# Editing a nanobody against an AlpA family regulator from Nitrosomonas

The starting design was a nanobody (VHH) modelled against a mostly helical face of an AlpA family transcriptional regulator from Nitrosomonas.

Target sequence: MKFTQVLLRLNDVLSLRGLRKSQHYEDIQNGLFTHPVKIGSRASAWPEHEVAAINAARIAGMTDDEIRELVMKLEAARKVATLDDCHDCHCLRQFLPTSQMKPVQVVKEV

Starting nanobody: QVQLQESGGGLVQAGGSLRLSCAASGSINIYNPMGWYRQAPGKQREFVAISVLDVPVLAGSVKGRFTISRDNAKNTVYLQMNSLEPEDTAVYYCNVFIGQQLYWGQGTQVTVSA

The two are predicted to dock like this:
């Protein structure tokens, strides 16, 4: 089973959320959106499924506290996603094919 | 177009269990959020559970009693409801988020008798 994670840059995220930059980062500060992942020395992005999940939550009327829990769990799942290929060991394999990224070989405790 | 088919609703006595199923037709994957919501008579629809990948979130009122799970090979999400109470009586709706739109099922009635 193959799954490709899509990473979205800021302008795409803002467009999908319908928000200006300041509100987007205020939401991150308030725990209502996930923190970006670094995809280069000065480049940040968000997994598309996180943007989709939080948009779905807003459209369906989840409360802010429920969204904060979703955000916490989505960020925690980034560590689990890096271990999916190695369920019985602490392998770190978090990067799906992008032109900028290489697999991270350092295993982090979950 | 995505179509959702819910099943598993019915009448159950308080303290009992039910398992709801929601099968989606069409092209979905593990990255598309799927969830359960419910609407009791005279109330607004409320959140019950959501799953994206293996990330479940449940409403506080059902934590410890309900579980959400997903069979991605079958494009199906499940809601296991244990220790049911009369206050859980509602129409339960499944949804999926694809292409920046929510798609809803038609709902399945769950009735919990005292």
């Amino acid at each position: 089973m193959k799954f490709t994670q899509v990473l979205l840059r800021l302008n795409d995220v803002l467009s999908l959320r319908g928000l200006r930059k300041s509100q987007h980062y205020e939401d991150i500060q308030n725990g209502l959106f996930t923190h970006p992942v670094k995809i280069g020395s000065r480049a940040s992005a968000w997994p598309e499924h996180e943007v989709a999940a939080i948009n779905a939550a807003r459209i369906a009327g989840m409360t802010d506290d429920e969204i904060r829990e979703l955000v916490m769990k989505l960020e925690a799942a980034r560590k689990v996603a890096t271990l999916d290929d190695c369920h019985d060991c602490h392998c770190l394999r978090q990067f799906l094919p992008t032109s900028q990224m290489k697999p991270v070989q350092v295993v982090k405790e979950v | 177009q995505v179509q959702l088919q819910e099943s598993g609703g019915g009448l159950v006595q308080a303290g009992g269990s039910l398992r709801l199923s929601c099968a989606a037709s069409g092209s979905i994957n593990i990255y598309n959020p799927m969830g359960w919501y419910r609407q009791a008579p005279g109330k607004q629809r409320e959140f019950v559970a959501i799953s994206v990948l293996d990330v479940p979130v449940l409403a506080g009122s059902v934590k410890g009693r309900f579980t959400i799970s997903r069979d991605n090979a079958k494009n199906t999400v499940y809601l296991q409801m244990n220790s049911l109470e009369p206050e859980d009586t509602a129409v339960y709706y499944c949804n999926v988020f694809i292409g920046q739109q929510l798609y809803w099922g038609q709902g399945t009635q769950v009735t919990v008798s005292a």

Residues are numbered sequentially along each chain, not by an antibody scheme. The binder's Pro33 (CDR1), Val52 (CDR2), Phe97 and Leu102 (both CDR3) covered an alanine-rich stretch of target helix from Ala52 to Ala60, with framework residues Tyr37 and Trp104 also meeting Ala60. CDR2 extended to the target's Glu69, Leu70 and Lys73, while CDR1 reached its N-terminal loop. All structures and effects described here came from a structure prediction model, and binding was never measured.

## Trial 1: I50L and V52Y

In CDR2, Ile50 touched the target's Met62, and Val52 its Ala53. Changing both was predicted to impair binding severely, and the starting design remained the working design. The variant could not be placed reliably on the target. Tyrosine may have been too bulky to face the helix, though the edits were not separated.

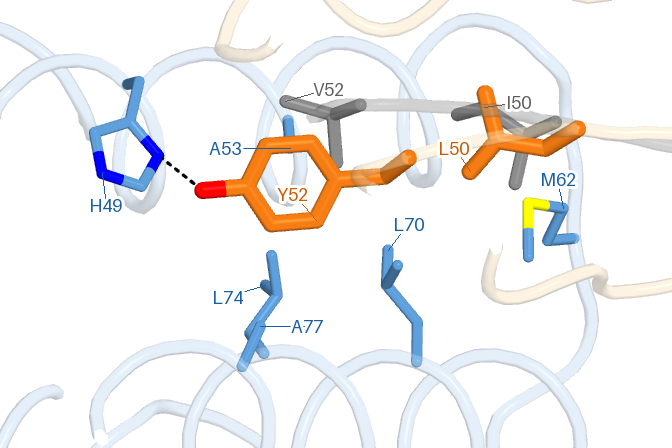
V52Y and I50L near target Ala53, Met62 and Leu74, with old side chains in gray, new ones in orange and target residues in blue. Each close-up shows one of several predicted models, with close polar atoms joined by dashes; the description keeps to bonds found in a majority of the models.

## Trial 2: Y31W

Tyr31 in CDR1 lay against the target's Phe3, Gln5 and His49. Tryptophan there was predicted to improve binding and entered the working design. Trp31 touched Gln5 and His49 but no longer Phe3, so any advantage probably came from how its broader ring fitted.

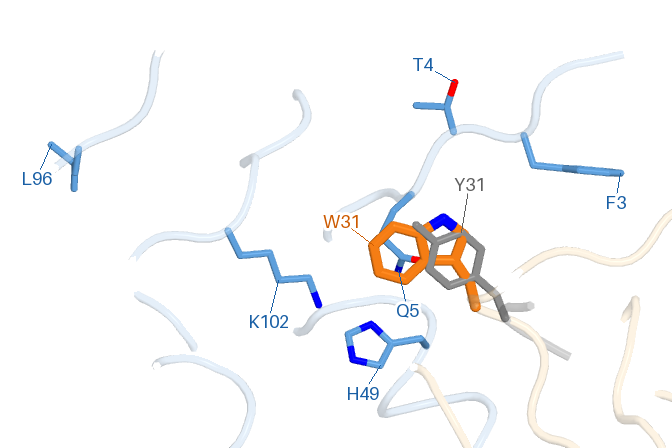
Y31W beside target Phe3, Gln5 and His49.

## Trial 3: F97M

The ring of Phe97 sat among the target's Ala52, Asn55, Ala56 and Ile59. Methionine was predicted to impair binding greatly and was not kept. Met97 missed Ile59, the nanobody shifted, and its Leu102 left target Ala60. A flexible chain probably covered this shallow surface less well than a flat ring.

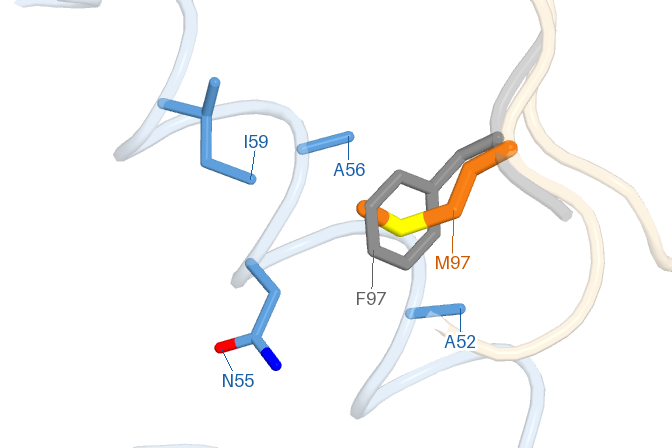
F97M against target Ala52, Asn55, Ala56 and Ile59.

## Trial 4: I30R

Ile30 in CDR1 had no consistent partner on the target. Arginine left predicted binding essentially unchanged, and the working design kept isoleucine. Arg30 found no partner either, which may explain why the charge was tolerated.

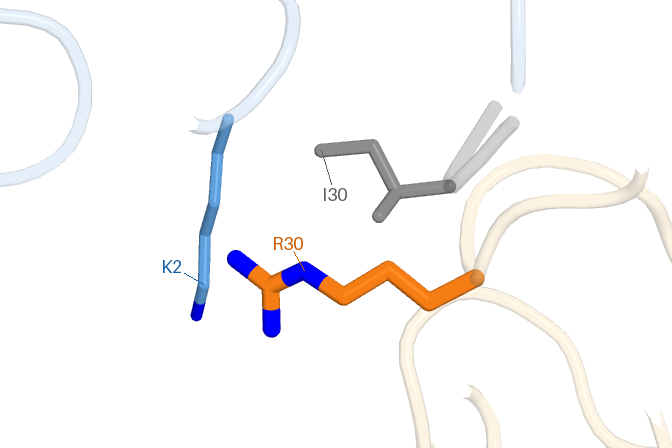
I30R near target Lys2.

## Trial 5: N29P and F97G

Asn29 in CDR1 touched target Phe3, while Phe97 covered the alanine-rich helix. Together the edits were predicted to impair binding sharply, and both were dropped. No dependable binding arrangement emerged. Losing the whole ring was a plausible cause, given trial 3, but proline may also have distorted CDR1.

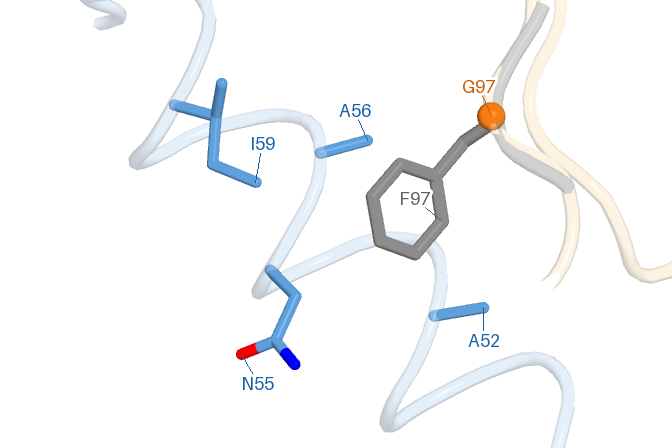
F97G laid onto the earlier design's pose, with target Ala52, Asn55, Ala56 and Ile59.

## Trial 6: I28A and L58M

Ile28 in CDR1 made no lasting target contact, and Leu58 in CDR2 only grazed target Glu69. The pair was predicted to impair binding and was set aside. Neither new residue engaged the target, yet the nanobody moved. Its Ile50 gained target Met62, Val52 traded target His49 for Leu74, and Trp104 lost target Ala60. The original residues may have supported the loops' shapes.

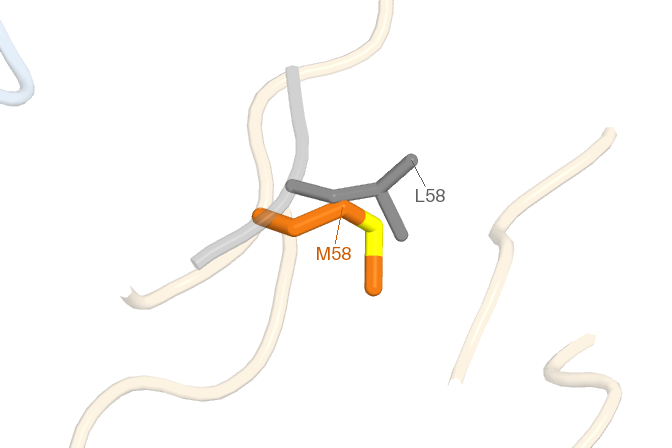
L58M, with no target residue close enough to be drawn.

## Trial 7: P33R and L102Q

Pro33 rested on the target's Ala52 and Ala53, and Leu102 on its Ile59 and Ala60. These substitutions were predicted to impair binding heavily, so the working design stood. The model gave no trustworthy placement for the variant. Both edits put polar groups against a nonpolar surface, and either could have been responsible.

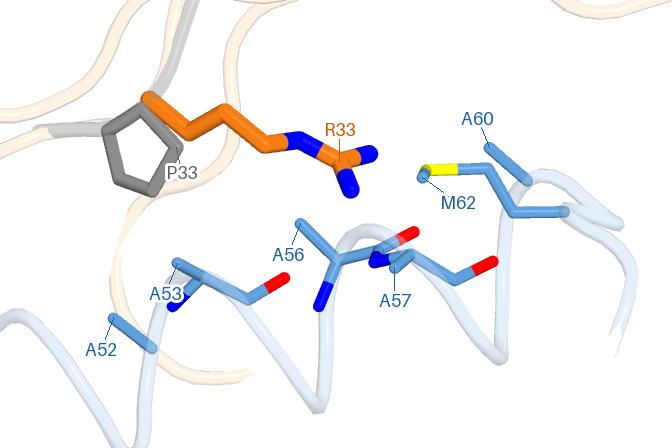
P33R laid onto the earlier design's pose, near target Ala52, Ala53 and Ala56.

## Trial 8: I30R and V57L

Ile30 lacked a regular target contact, whereas Val57 in CDR2 met the target's Glu69 and Leu70. This combination was predicted to improve binding, and both edits were carried forward. Leu57 kept those neighbours and also reached target Lys73, while Arg30 stayed unengaged. The nanobody settled differently, with Trp31 leaving target Gln5. Because I30R alone had made little difference, leucine's longer reach was the likely source of the gain.

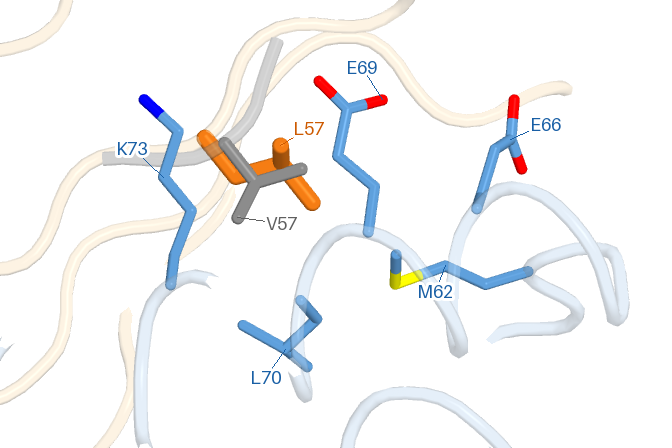
V57L beside target Glu69, Leu70 and Lys73.

## Trial 9: I98T and G99N

Neither Ile98 nor Gly99 in CDR3 touched the target consistently. Predicted binding stayed about level, and the edits were not adopted. The polar replacements also remained free of the target, probably explaining their small effect. Elsewhere, the binder's Ile50 replaced its Tyr37 against target Met62.

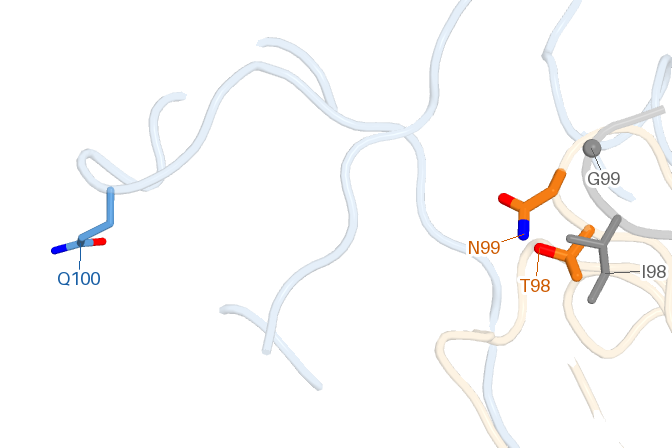
I98T and G99N, with the target's Gln100.

## Trial 10: G99N and L102I

Gly99 had no stable partner, while Leu102 spanned the target's Ile59 and Ala60. Editing both was predicted to impair binding, and neither change was retained. Ile102 held Ile59 but lost Ala60, Asn99 stayed unengaged, and Trp31 regained target Gln5. Since G99N had been tolerated alongside I98T, isoleucine's different branching was the likelier cause.

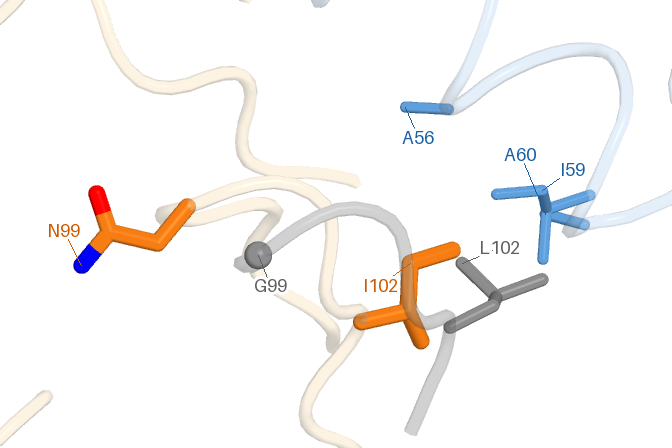
L102I and G99N, with target Ala56, Ile59 and Ala60.

## Trial 11: F97M

In the working design, now carrying Arg30 and Leu57, Phe97 still contacted the target's Ala52, Asn55, Ala56 and Ile59. Methionine was again predicted to impair binding, though less steeply than before, and phenylalanine stayed. Met97 missed Ile59, and in the altered pose Pro33 lost target Ala56 while Trp31 gained target Gln5. The repeated loss of Ile59 suggested that the ring's coverage mattered.

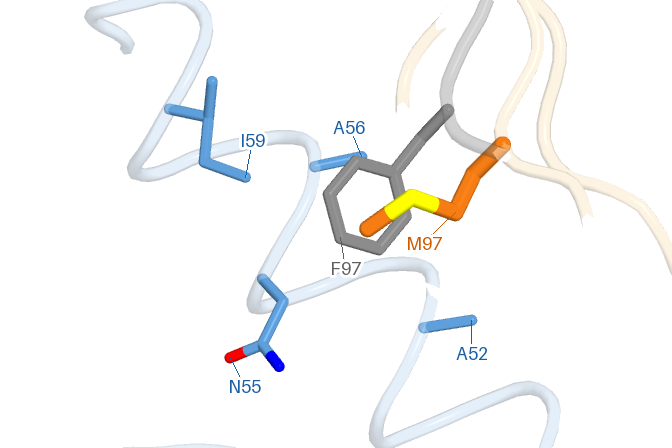
F97M among target Ala52, Asn55, Ala56 and Ile59.

## Trial 12: N29L and F97I

Asn29 by now had no persistent target contact, and Phe97 occupied its usual helical patch. The edits were predicted to impair binding by a wide margin and were discarded. Leu29 merely brushed target Lys2 and Phe3, and Ile97 kept only target Ala52 and Ala56. As the nanobody shifted, Pro33 lost those alanines and Tyr37 lost target Met62, while Val52 and Leu53 reached target Leu74 and Ala77, respectively. The shorter, branched isoleucine probably could not replace the ring, although N29L may have contributed.

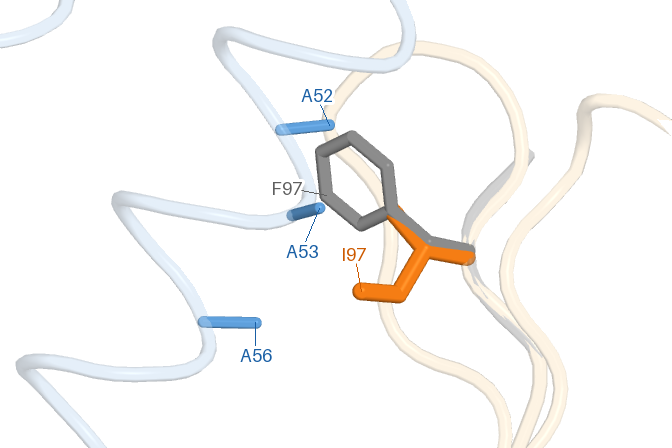
F97I with the old binder laid onto the new pose, beside target Ala52, Ala53 and Ala56.

## Trial 13: W31L and L57V

Trp31 now leaned on target Phe3, and Leu57 on target Glu69, Leu70 and Lys73. Shrinking both was predicted to impair binding strongly, and the larger residues were retained. Val57 lost Lys73, while Leu31 touched target Phe3, Gln5 and His49. Reversing V57L probably accounted for part of the decline, but the contacts did not explain its size.

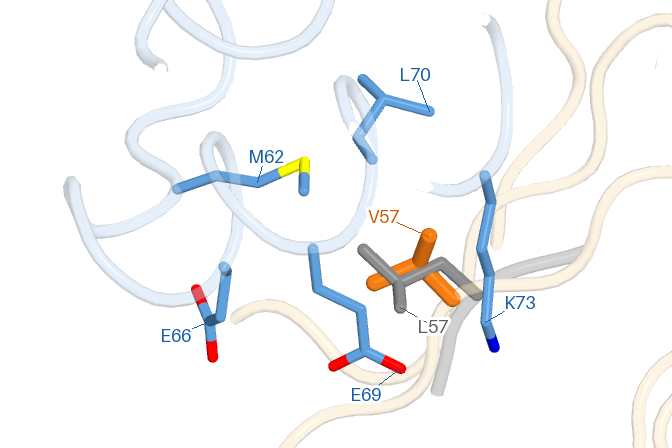
L57V beside target Glu69, Leu70 and Lys73.

## Trial 14: Q100N

The binder's Gln100 in CDR3 lay against target Leu16. Shortening it made no appreciable difference to predicted binding, and glutamine stayed. Asn100 only skimmed target Leu16 and Asn55, suggesting that close contact here contributed little.

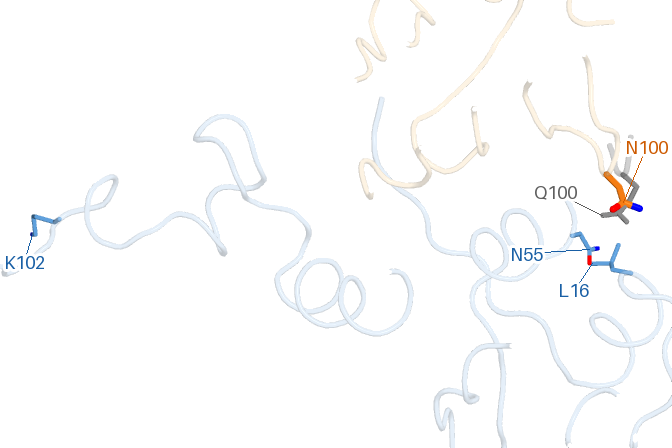
Q100N near target Leu16, Asn55 and Lys102.

## Trial 15: D54T and P56E

In CDR2, Asp54 had no settled target contact, and the backbone of Pro56 hydrogen-bonded to target Lys73. The pair was predicted to improve binding and joined the working design. Glu56 preserved the backbone bond, and Thr54 lightly touched target Ala77 and Asp85. Val55 also gained target Leu74, and Trp31 regained target Gln5. Removing a negative charge near Asp85 or freeing the loop from proline may have helped, but neither edit was tested alone.

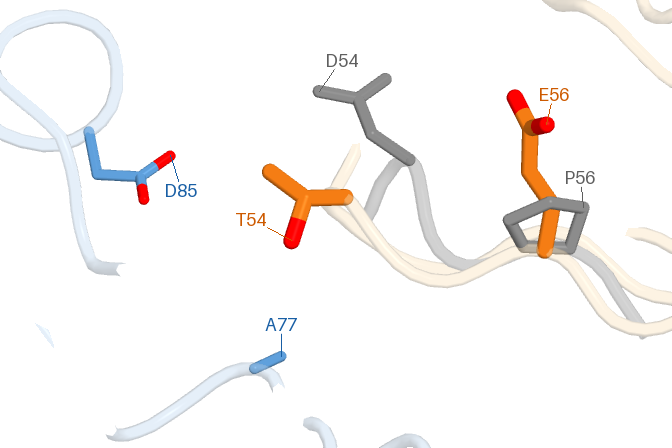
P56E and D54T, with target Ala77 and Asp85.

## Trial 16: W31T and Q100F

Trp31 contacted the target's Phe3, Gln5 and His49, and the binder's Gln100 met target Leu16. Binding was predicted to remain much the same, and the edits were not taken up. Thr31 kept only His49, Phe100 stayed on Leu16, and the binder's Leu53 picked up Phe3. That contact or the new ring may have offset the loss of tryptophan.

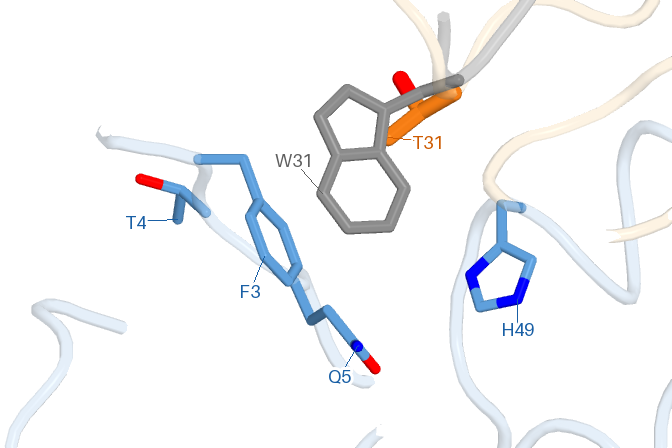
W31T beside target Phe3, Thr4, Gln5 and His49.

## The final design: I30R, Y31W, D54T, P56E and V57L

The best design was the one reached in trial 15. It had a confidently modelled interface, and its edits together were predicted to improve binding greatly over the start.

Final nanobody: QVQLQESGGGLVQAGGSLRLSCAASGSINRWNPMGWYRQAPGKQREFVAISVLTVELLAGSVKGRFTISRDNAKNTVYLQMNSLEPEDTAVYYCNVFIGQQLYWGQGTQVTVSA

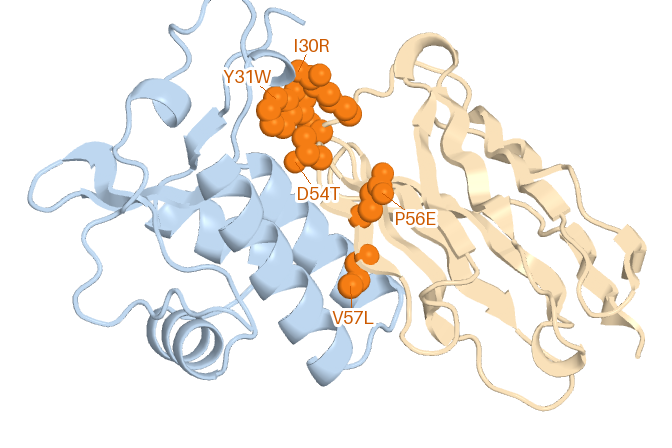
The final complex, with the target in pale blue, the binder in pale orange and side chains that differ from the start as orange spheres.

## What this target wants from a binder

The predictions favored close, nonpolar coverage of the target helix from Ala52 to Ala60. The binder's Phe97 was the clearest requirement, since every variant without its ring fared worse. Pro33, Val52 and Leu102 also appeared to suit this surface, though each was changed only alongside another residue. The framework added contacts that no edit tested directly, through Tyr37, Phe47, Trp104 and a salt bridge from Lys63 to target Glu69.

Around the target's Leu70 and Lys73, the predictions favored leucine over valine at binder position 57, along with the Thr54 and Glu56 pair, which kept the backbone hydrogen bond to Lys73. Tryptophan was preferred to tyrosine at binder position 31, although threonine served about as well when paired with Phe100. Binder positions 30 and 98 to 100 tolerated some variation.

The changes to avoid, on these predictions, were removing the ring at binder position 97 and, less certainly, putting bulky or polar side chains at 33 and 52 or replacing Leu102. Even Ile28 and Leu58, which had little direct contact with the target, were better left in place than edited together.